# Nanobody swaps against small ribosomal subunit protein bS6

The target is small ribosomal subunit protein bS6 from Chloroflexota.

Target sequence: MREYEMTFIITPDLEQEQIDATIEEVQKLVVSQGGQVSKTDVWGRRRLAYPIRKKREGYYVVMQMQLPPEALKELDHSLKLNESILRYLIVRTDK

Starting nanobody, numbered sequentially along the chain: QVQLVESGGGSVQAGGSLRLSCAASGRTSSISAMAWFRQAPGKERENVAVIIFGFGKTYYAESVKGRFTISRDNAKNTVYLQMNSLKPEDTAVYYCAARAEEGIISFDSNDFDYWGQGTQVTVSS

A model of the two together, with the target as the first chain:
Amino acid sequence: MREYEMTFIITPDLEQEQIDATIEEVQKLVVSQGGQVSKTDVWGRRRLAYPIRKKREGYYVVMQMQLPPEALKELDHSLKLNESILRYLIVRTDK
Amino acid sequence: QVQLVESGGGSVQAGGSLRLSCAASGRTSSISAMAWFRQAPGKERENVAVIIFGFGKTYYAESVKGRFTISRDNAKNTVYLQMNSLKPEDTAVYYCAARAEEGIISFDSNDFDYWGQGTQVTVSS
Repeated sequence: MREYEMTFIITPDLEQEQIDATIEEVQKLVVSQGGQVSKTDVWGRRRLAYPIRKKREGYYVVMQMQLPPEALKELDHSLKLNESILRYLIVRTDK
Repeated sequence: QVQLVESGGGSVQAGGSLRLSCAASGRTSSISAMAWFRQAPGKERENVAVIIFGFGKTYYAESVKGRFTISRDNAKNTVYLQMNSLKPEDTAVYYCAARAEEGIISFDSNDFDYWGQGTQVTVSS
């Protein structure tokens, strides 16, 4: 298990219930890969540094999580396929 | 397509301060993160600090927390490393690095696509 921090940006086009469902979906995805989510910080709507898919803002979520390193490739692949997620970054934090 | 130019290195006595600068030029709109690495003689290159573009999140090696600060000038695609309370063990060549992709960053040098040529920092006791 290694420690990671994930930041992801949800499209602003969703209603709050859909945003909450997306957050829960990501948490479940981490668990399904043998990981765990230790903290979820919802930052809310923020302006983007530059437009992504013509959106100028997004809904920011930060998760602290633990995953076996072999699970990262599948997590990365699943996040890329999620149309509700505009952008994400996963940073290893235990170095 | 991205060039990185470091400046601000030099010699300083222990307890002193230095500020490194890294200017990014070229196709900079795709940069998602920038970082400082350092390599002392006989040691592996190590990450010192990372700044994630978009929301200003920063990460530090444990050996420099509380002493070093990474920051960004949003208008210039320039990052800085403010180094305070310098110690002789901080002596190294410092490298600026940039990542042009989204996804996973694990603070390994292989996660960064572009590199500067490095600037020497020497801290004498």

Every structure and outcome here comes from computer prediction rather than measurement.

## CDR3 and the neighboring loops

Does glutamine in place of the binder's Ser106, in CDR3, help, hurt or leave predicted binding unchanged?

Result: It helps, and this mutant becomes the best design so far. The starting nanobody has no reliable placement on the target, whereas the mutant settles with Gln106 grazing the target's Arg2, Tyr4, Leu72, Arg92 and Lys95. Longer reach may matter, though such faint contacts hardly explain the gain.

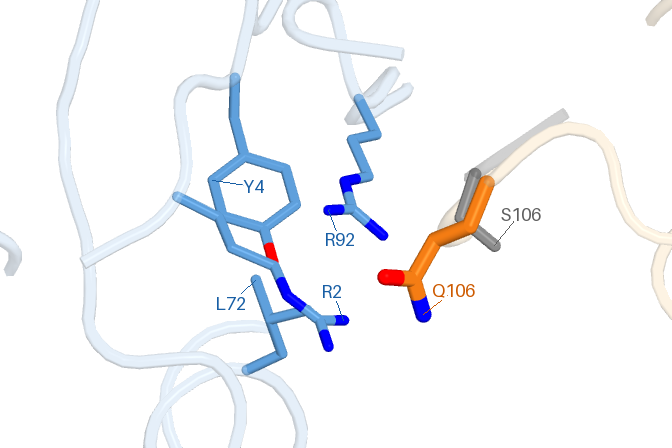
Glutamine (orange) in place of Ser106 (gray), with the target's Arg2, Tyr4, Leu72 and Arg92 in blue. Here and below, any dashes link polar atoms that lie close in one sampled model; the text counts only contacts that most of the models share.

What do valine in place of Gly103 and tyrosine in place of Ile104, both in CDR3, do to predicted binding?

Result: It weakens. Gly103 makes a backbone hydrogen bond with the target's Ile90, and Ile104 rests against Leu72, Asp76 and Ile90. The mutant cannot be placed with confidence, and either larger side chain could be crowding this spot.

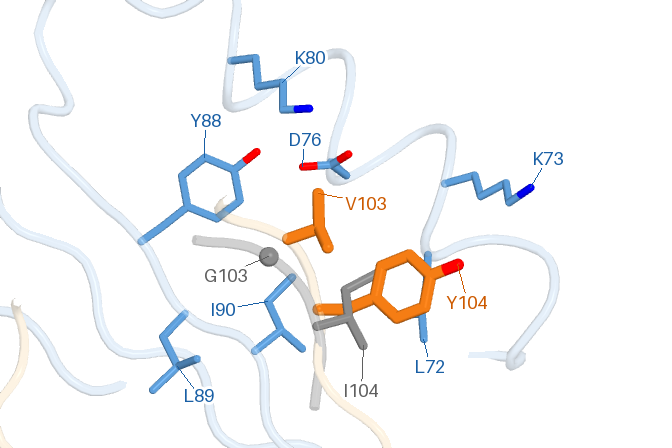
Valine at 103 and tyrosine at 104, with target residues including Leu72, Asp76 and Ile90.

True or false: histidine in place of Ile31 in CDR1, with glutamate in place of Gln106, raises predicted affinity.

Result: False; it stays about level, and neither swap is kept. Ile31 only brushes the target's Tyr50 and Arg87, while His31 gains a hydrogen bond to Tyr50 involving backbone. Glu106 forms a salt bridge with the target's Arg2, hydrogen-bonds to Tyr4 and lies against Tyr4 and Arg92. The binder's Glu102 loses contact with Arg87, which may offset these gains.

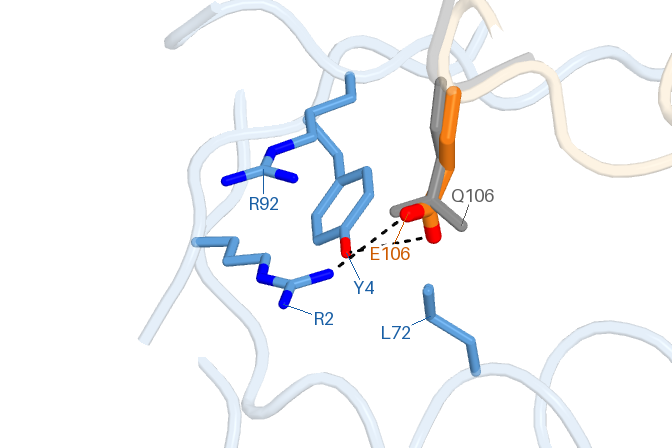
Glutamate in place of Gln106, with the target's Arg2, Tyr4, Leu72 and Arg92.

Should a mutant with valine in place of Phe55 in CDR2 and tryptophan in place of Ile105 in CDR3 bind worse than the best design so far?

Result: Yes, it is predicted to. Phe55 lies against the target's Thr7 and Tyr60, while Ile105 touches Leu89 and pairs its backbone with Ile90 and Arg92. The mutant has no dependable binding position, and the effects of shrinking one side chain and enlarging the other cannot be separated.

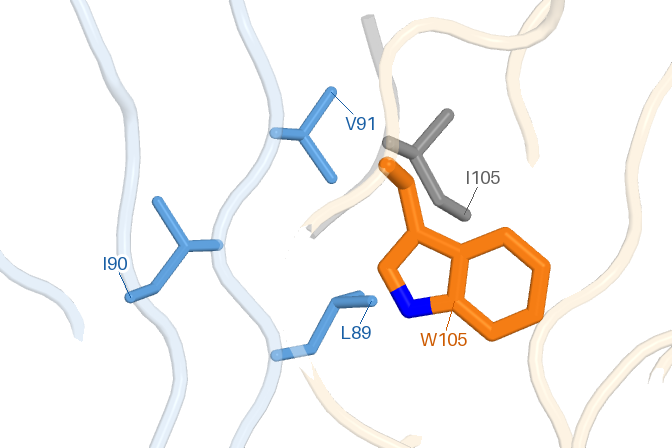
Tryptophan in place of Ile105, with the target's Leu89, Ile90 and Val91.

Can glycine in place of Ile105 give stronger predicted binding than the best design so far?

Result: No, it falls short, and its placement becomes uncertain. Glycine could still make the backbone hydrogen bonds, but it has no side chain to cover the target's Leu89. Its flexibility may also loosen the strand pairing.

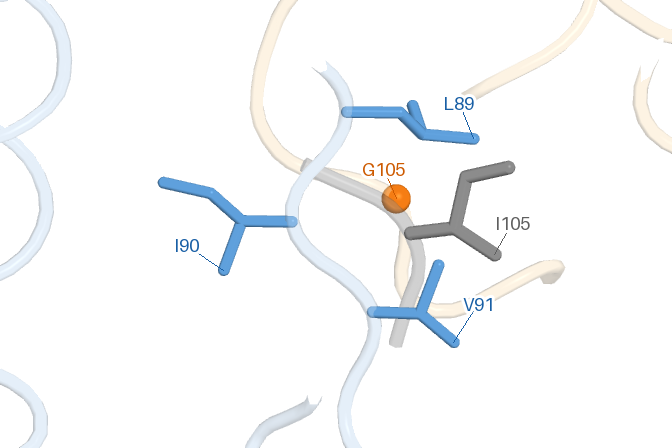
Glycine in place of Ile105, with the target's Leu89, Ile90 and Val91.

## CDR2 and CDR3 along the target's strands

Is isoleucine in place of Lys57, in CDR2, predicted to be helpful, harmful or neutral?

Result: Harmful. Lys57 lies against the target's Glu5 and forms a salt bridge with it. Uncharged isoleucine cannot make that bridge, which plausibly explains why no convincing complex emerges.

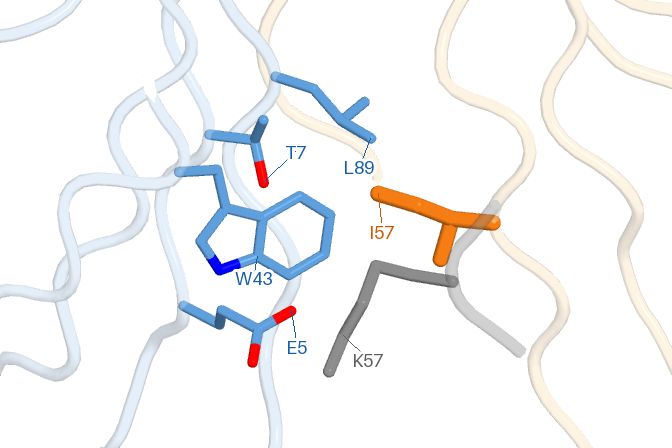
Isoleucine in place of Lys57, with the target's Glu5, Thr7, Trp43 and Leu89.

How does lysine in place of Ile52, also in CDR2, affect predicted binding?

Result: Binding becomes weaker. Ile52 sits on the target's Leu89 and Val91, and the lysine mutant has no clear docking position. Burying a charge against this nonpolar patch is probably costly.

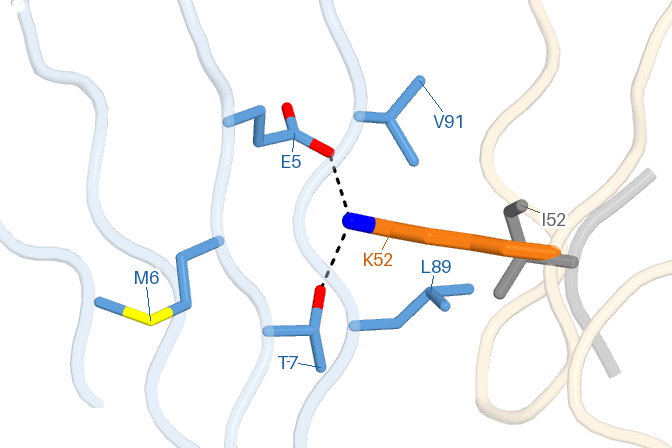
Lysine in place of Ile52, with target residues including Leu89 and Val91.

True or false: asparagine in place of Ile104 boosts predicted affinity.

Result: False; affinity goes down, and the placement is unreliable. Asparagine is similar in size to isoleucine but polar, so it is likely a poor partner for the target's Leu72 and Ile90.

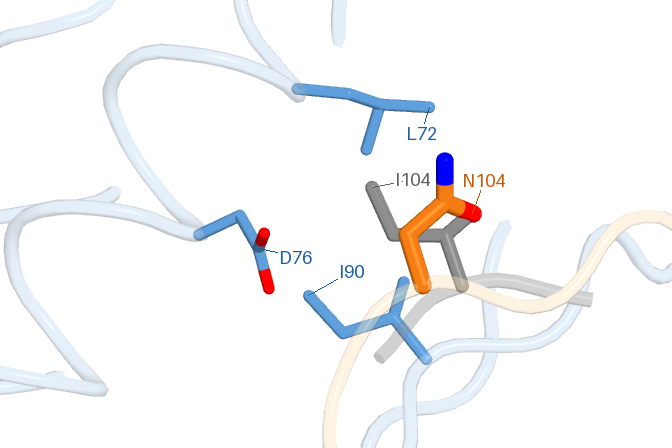
Asparagine in place of Ile104, with the target's Leu72, Asp76 and Ile90.

Is threonine in place of Ile105 expected to bind worse than the best design so far?

Result: Yes, worse, and the complex is left in doubt. Threonine keeps isoleucine's branch next to the backbone, which suits strands, but is smaller and polar. Taken with the glycine mutant, this suggests that the position needs nonpolar bulk against the target's Leu89.

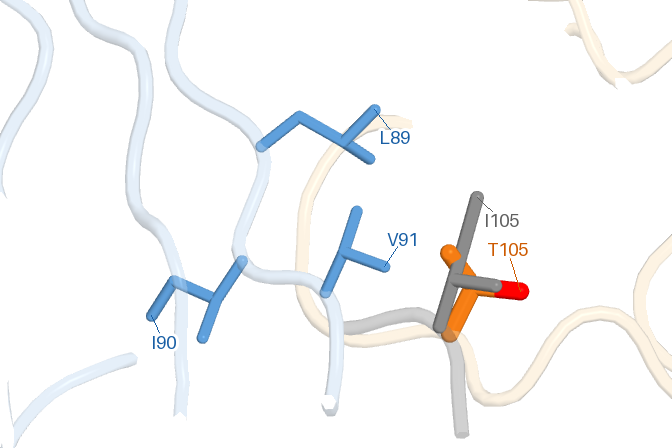
Threonine in place of Ile105, with the target's Leu89, Ile90 and Val91.

Can valine in place of Ile52 outdo the best design so far in predicted binding?

Result: No, it roughly ties, and Ile52 stays. The shorter valine keeps contact with the target's Leu89 but loses Val91. Elsewhere, the binder's Lys57, Tyr59 and Gln106 gain contacts with the target's Val62, Glu5 and Arg2, respectively. Nonpolar character seems to matter more here than exact length.

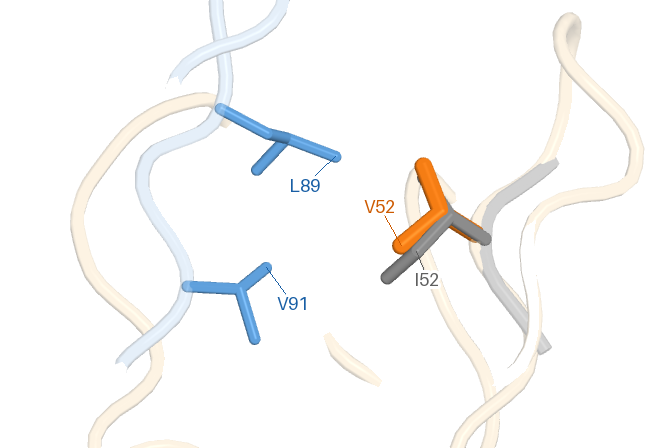
Valine in place of Ile52, with the target's Leu89 and Val91.

Does methionine in place of Ile104 help, hurt or make no difference to predicted binding?

Result: It hurts, leaving no trustworthy placement. Methionine is nonpolar but unbranched and flexible. Since asparagine also fares worse, the space between the target's helix (Leu72, Asp76) and strand (Ile90) appears to favor isoleucine's shape as well as its chemistry.

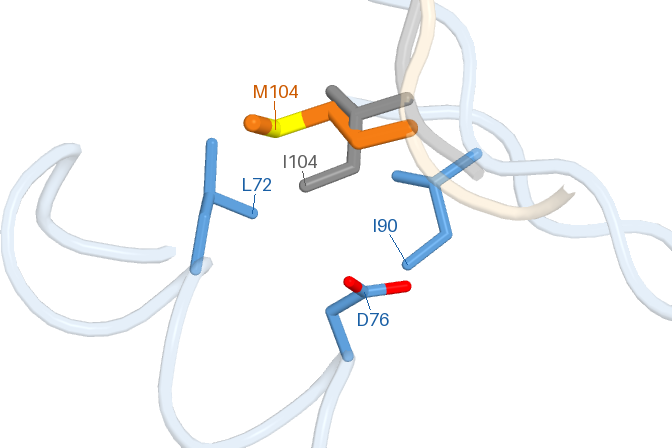
Methionine in place of Ile104, with the target's Leu72, Asp76 and Ile90.

## CDR1 and CDR2

What consequence does threonine in place of Ser29, in CDR1, have for predicted binding?

Result: Essentially none, and Ser29 stays. Serine skims the target's Tyr50, and threonine skims Tyr50 and Arg87. With so little contact, an extra methyl group probably has little to act on.

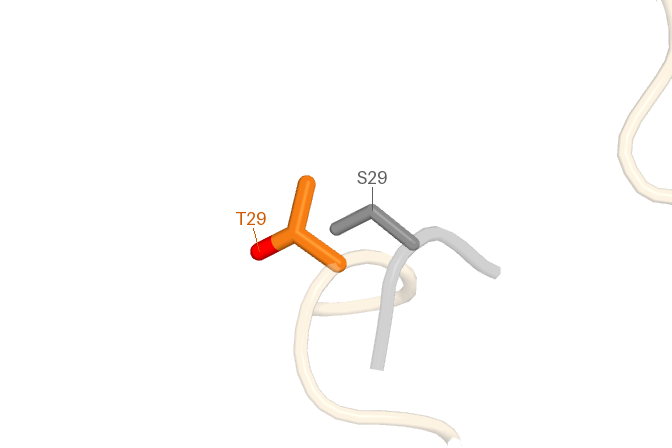
Threonine in place of Ser29, with no target residue close enough to be drawn.

True or false: lysine in place of Tyr59, in CDR2, increases predicted affinity.

Result: False; it drops, and the binder's position becomes uncertain. Tyr59 hydrogen-bonds to the target's Glu5 and lays its ring on Val91. Lysine offers Glu5 an opposite charge, but that apparently cannot replace a side chain that serves both neighbors.

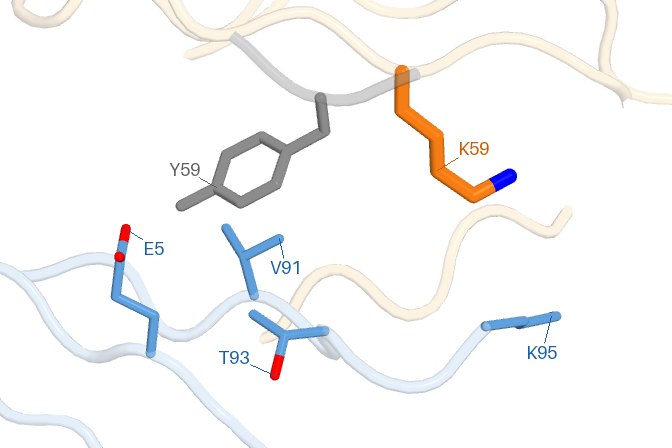
Lysine in place of Tyr59, with the target's Glu5, Val91, Thr93 and Lys95.

Should alanine in place of Ser32, in CDR1, bind worse than the best design so far?

Result: No, it is predicted to bind far better, and it becomes the best design so far. Ser32 hardly reaches the target's Arg87 and Leu89, whereas Ala32 sits against Leu89. Removing a hydroxyl beside this nonpolar residue may let the loops seat better.

The binder's Phe55 and Lys57 gain contacts with the target's Phe8 and Val62, respectively, and Gly103 adds a backbone hydrogen bond with the target's Tyr88. The binder's Ile52 loses contact with Val91, and its Glu102 with Arg87.

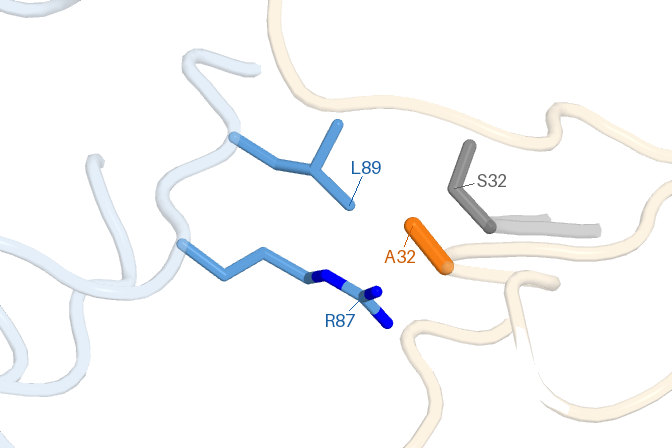
Alanine in place of Ser32, with the target's Arg87 and Leu89.

## The three loops across the target's sheet

Can valine in place of Ala32, with leucine in place of Phe107 in CDR3, beat the best design so far in predicted binding?

Result: Yes, it can, and both swaps are carried forward. Val32 keeps contact with the target's Leu89 and adds Arg87, while Leu107 keeps phenylalanine's contact with Lys95 but gives up Val91.

The binder's Ile52 regains Val91, and its Glu102 and Gln106 hydrogen-bond to the target's Tyr88 backbone and Arg2, respectively. Lys57 loses its packing against the target's Glu5 and Val62, and Gln106 against Arg92. Neither swap can be credited alone.

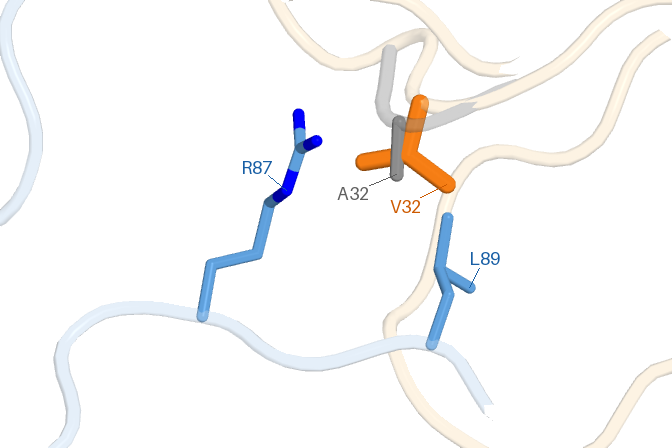
Valine in place of Ala32, with the target's Arg87 and Leu89.

Is methionine in place of Phe55 helpful, harmful or neutral for predicted binding?

Result: Very harmful. Phe55 now nestles among the target's Thr7, Phe8, Ile9, Trp43, Tyr60 and Val62. Methionine loses Phe8 and Ile9 while keeping the rest, suggesting that a broad, rigid ring fills this largely nonpolar patch better.

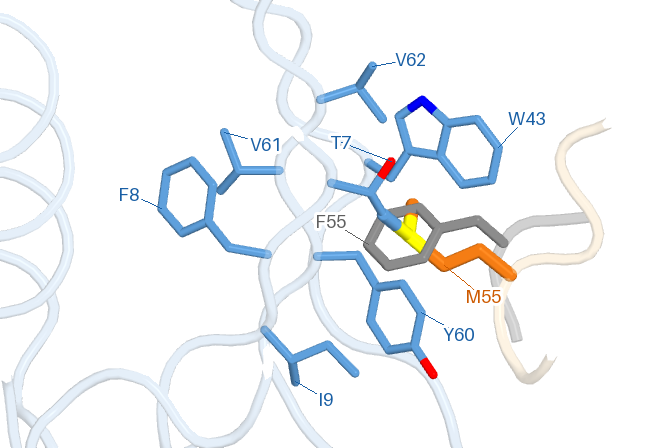
Methionine in place of Phe55, with target residues including Phe8, Ile9, Trp43 and Tyr60.

What does leucine in place of Glu102, in CDR3, do to predicted binding?

Result: Binding becomes far weaker. Glu102 rests on the target's Tyr88 and hydrogen-bonds to its backbone. Leucine's side chain cannot make that bond and touches Arg87 instead.

Losing this anchor may shift the other loops. The binder's Val32 leaves the target's Arg87 and Leu89, Phe55 moves onto them, Ile52 loses Val91, and Lys57 picks up Thr7.

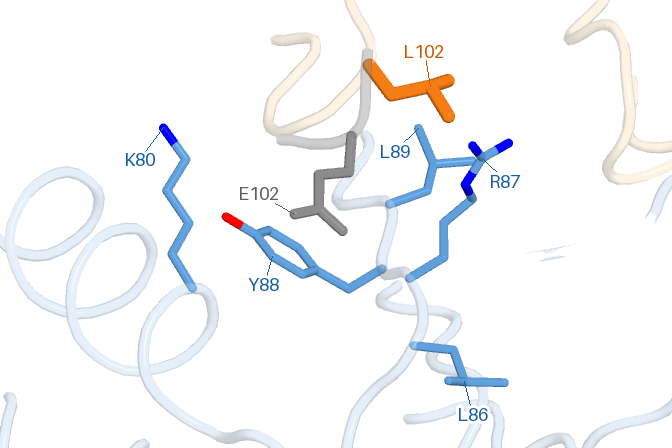
Leucine in place of Glu102, with target residues including Arg87, Tyr88 and Leu89.

True or false: arginine in place of Tyr59, with serine in place of Gln106, boosts predicted affinity.

Result: False; it falls sharply. Arg59 forms a salt bridge with the target's Glu5 and keeps Thr93, but loses tyrosine's contact with Val91. Ser106 trades glutamine's contacts with the target's Arg2 and Leu72 for a hydrogen bond to Lys95 involving backbone.

The binder's Phe55 slips from Trp43 and Val62 toward Leu89, its Ile105 loses Val91, and its Gly54 gains a hydrogen bond to the target's Tyr60. Both swaps may contribute to the decline.

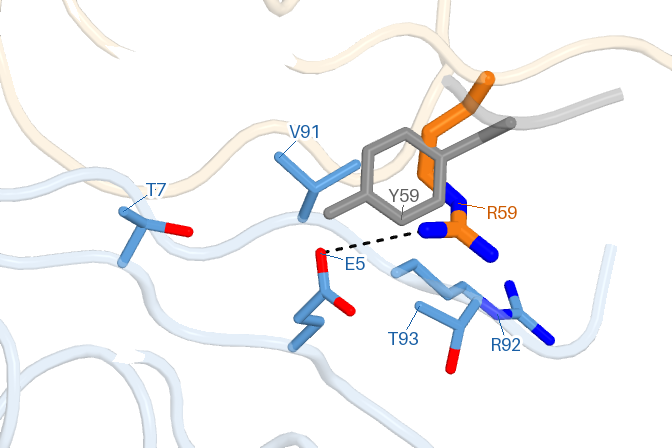
Arginine in place of Tyr59, with target residues including Glu5, Val91 and Thr93.

## What this target wants from a binder

The best design overall has valine in place of Ser32, glutamine in place of Ser106 and leucine in place of Phe107. It is predicted to bind far better than the start, with a confidently modelled interface.

Final sequence: QVQLVESGGGSVQAGGSLRLSCAASGRTSSIVAMAWFRQAPGKERENVAVIIFGFGKTYYAESVKGRFTISRDNAKNTVYLQMNSLKPEDTAVYYCAARAEEGIIQLDSNDFDYWGQGTQVTVSS

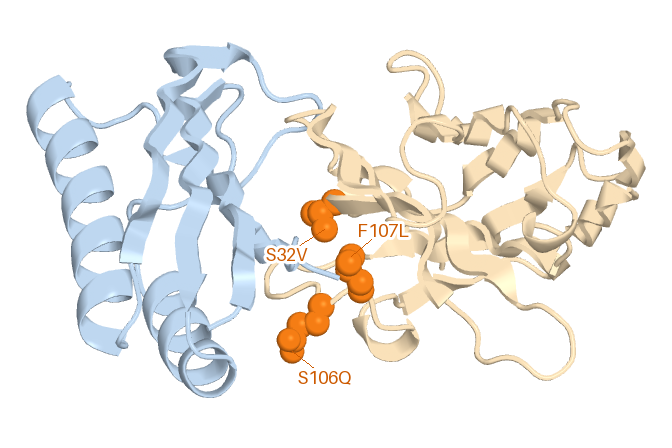
The whole final complex, with the target in pale blue, the binder in pale orange and side chains that differ from the start as orange spheres.

The predictions favor a CDR3 that pairs its backbone with the target's Tyr88, Ile90 and Arg92, through Gly103 and Ile105, with isoleucine at both 104 and 105. They also favor nonpolar cover for the target's Leu89 and Val91: alanine or valine at binder position 32, and isoleucine or valine at 52. Position 55 does best with phenylalanine in the patch around the target's Trp43 and Tyr60.

Around this core, the preferred polar contacts run from the binder's Lys57 and Tyr59 to the target's Glu5, from Glu102 to the Tyr88 backbone, and from a long polar side chain at 106 to Arg2. The binder's Asp108 also forms a salt bridge with the target's Lys95, though no mutant tests it.

The predictions argue against charge at binder position 52, polar residues at 104 or 105, glycine at 105, and methionine at 55 or 104. They also disfavor nonpolar replacements for Lys57 or Glu102, and giving up Tyr59's ring for a positive charge.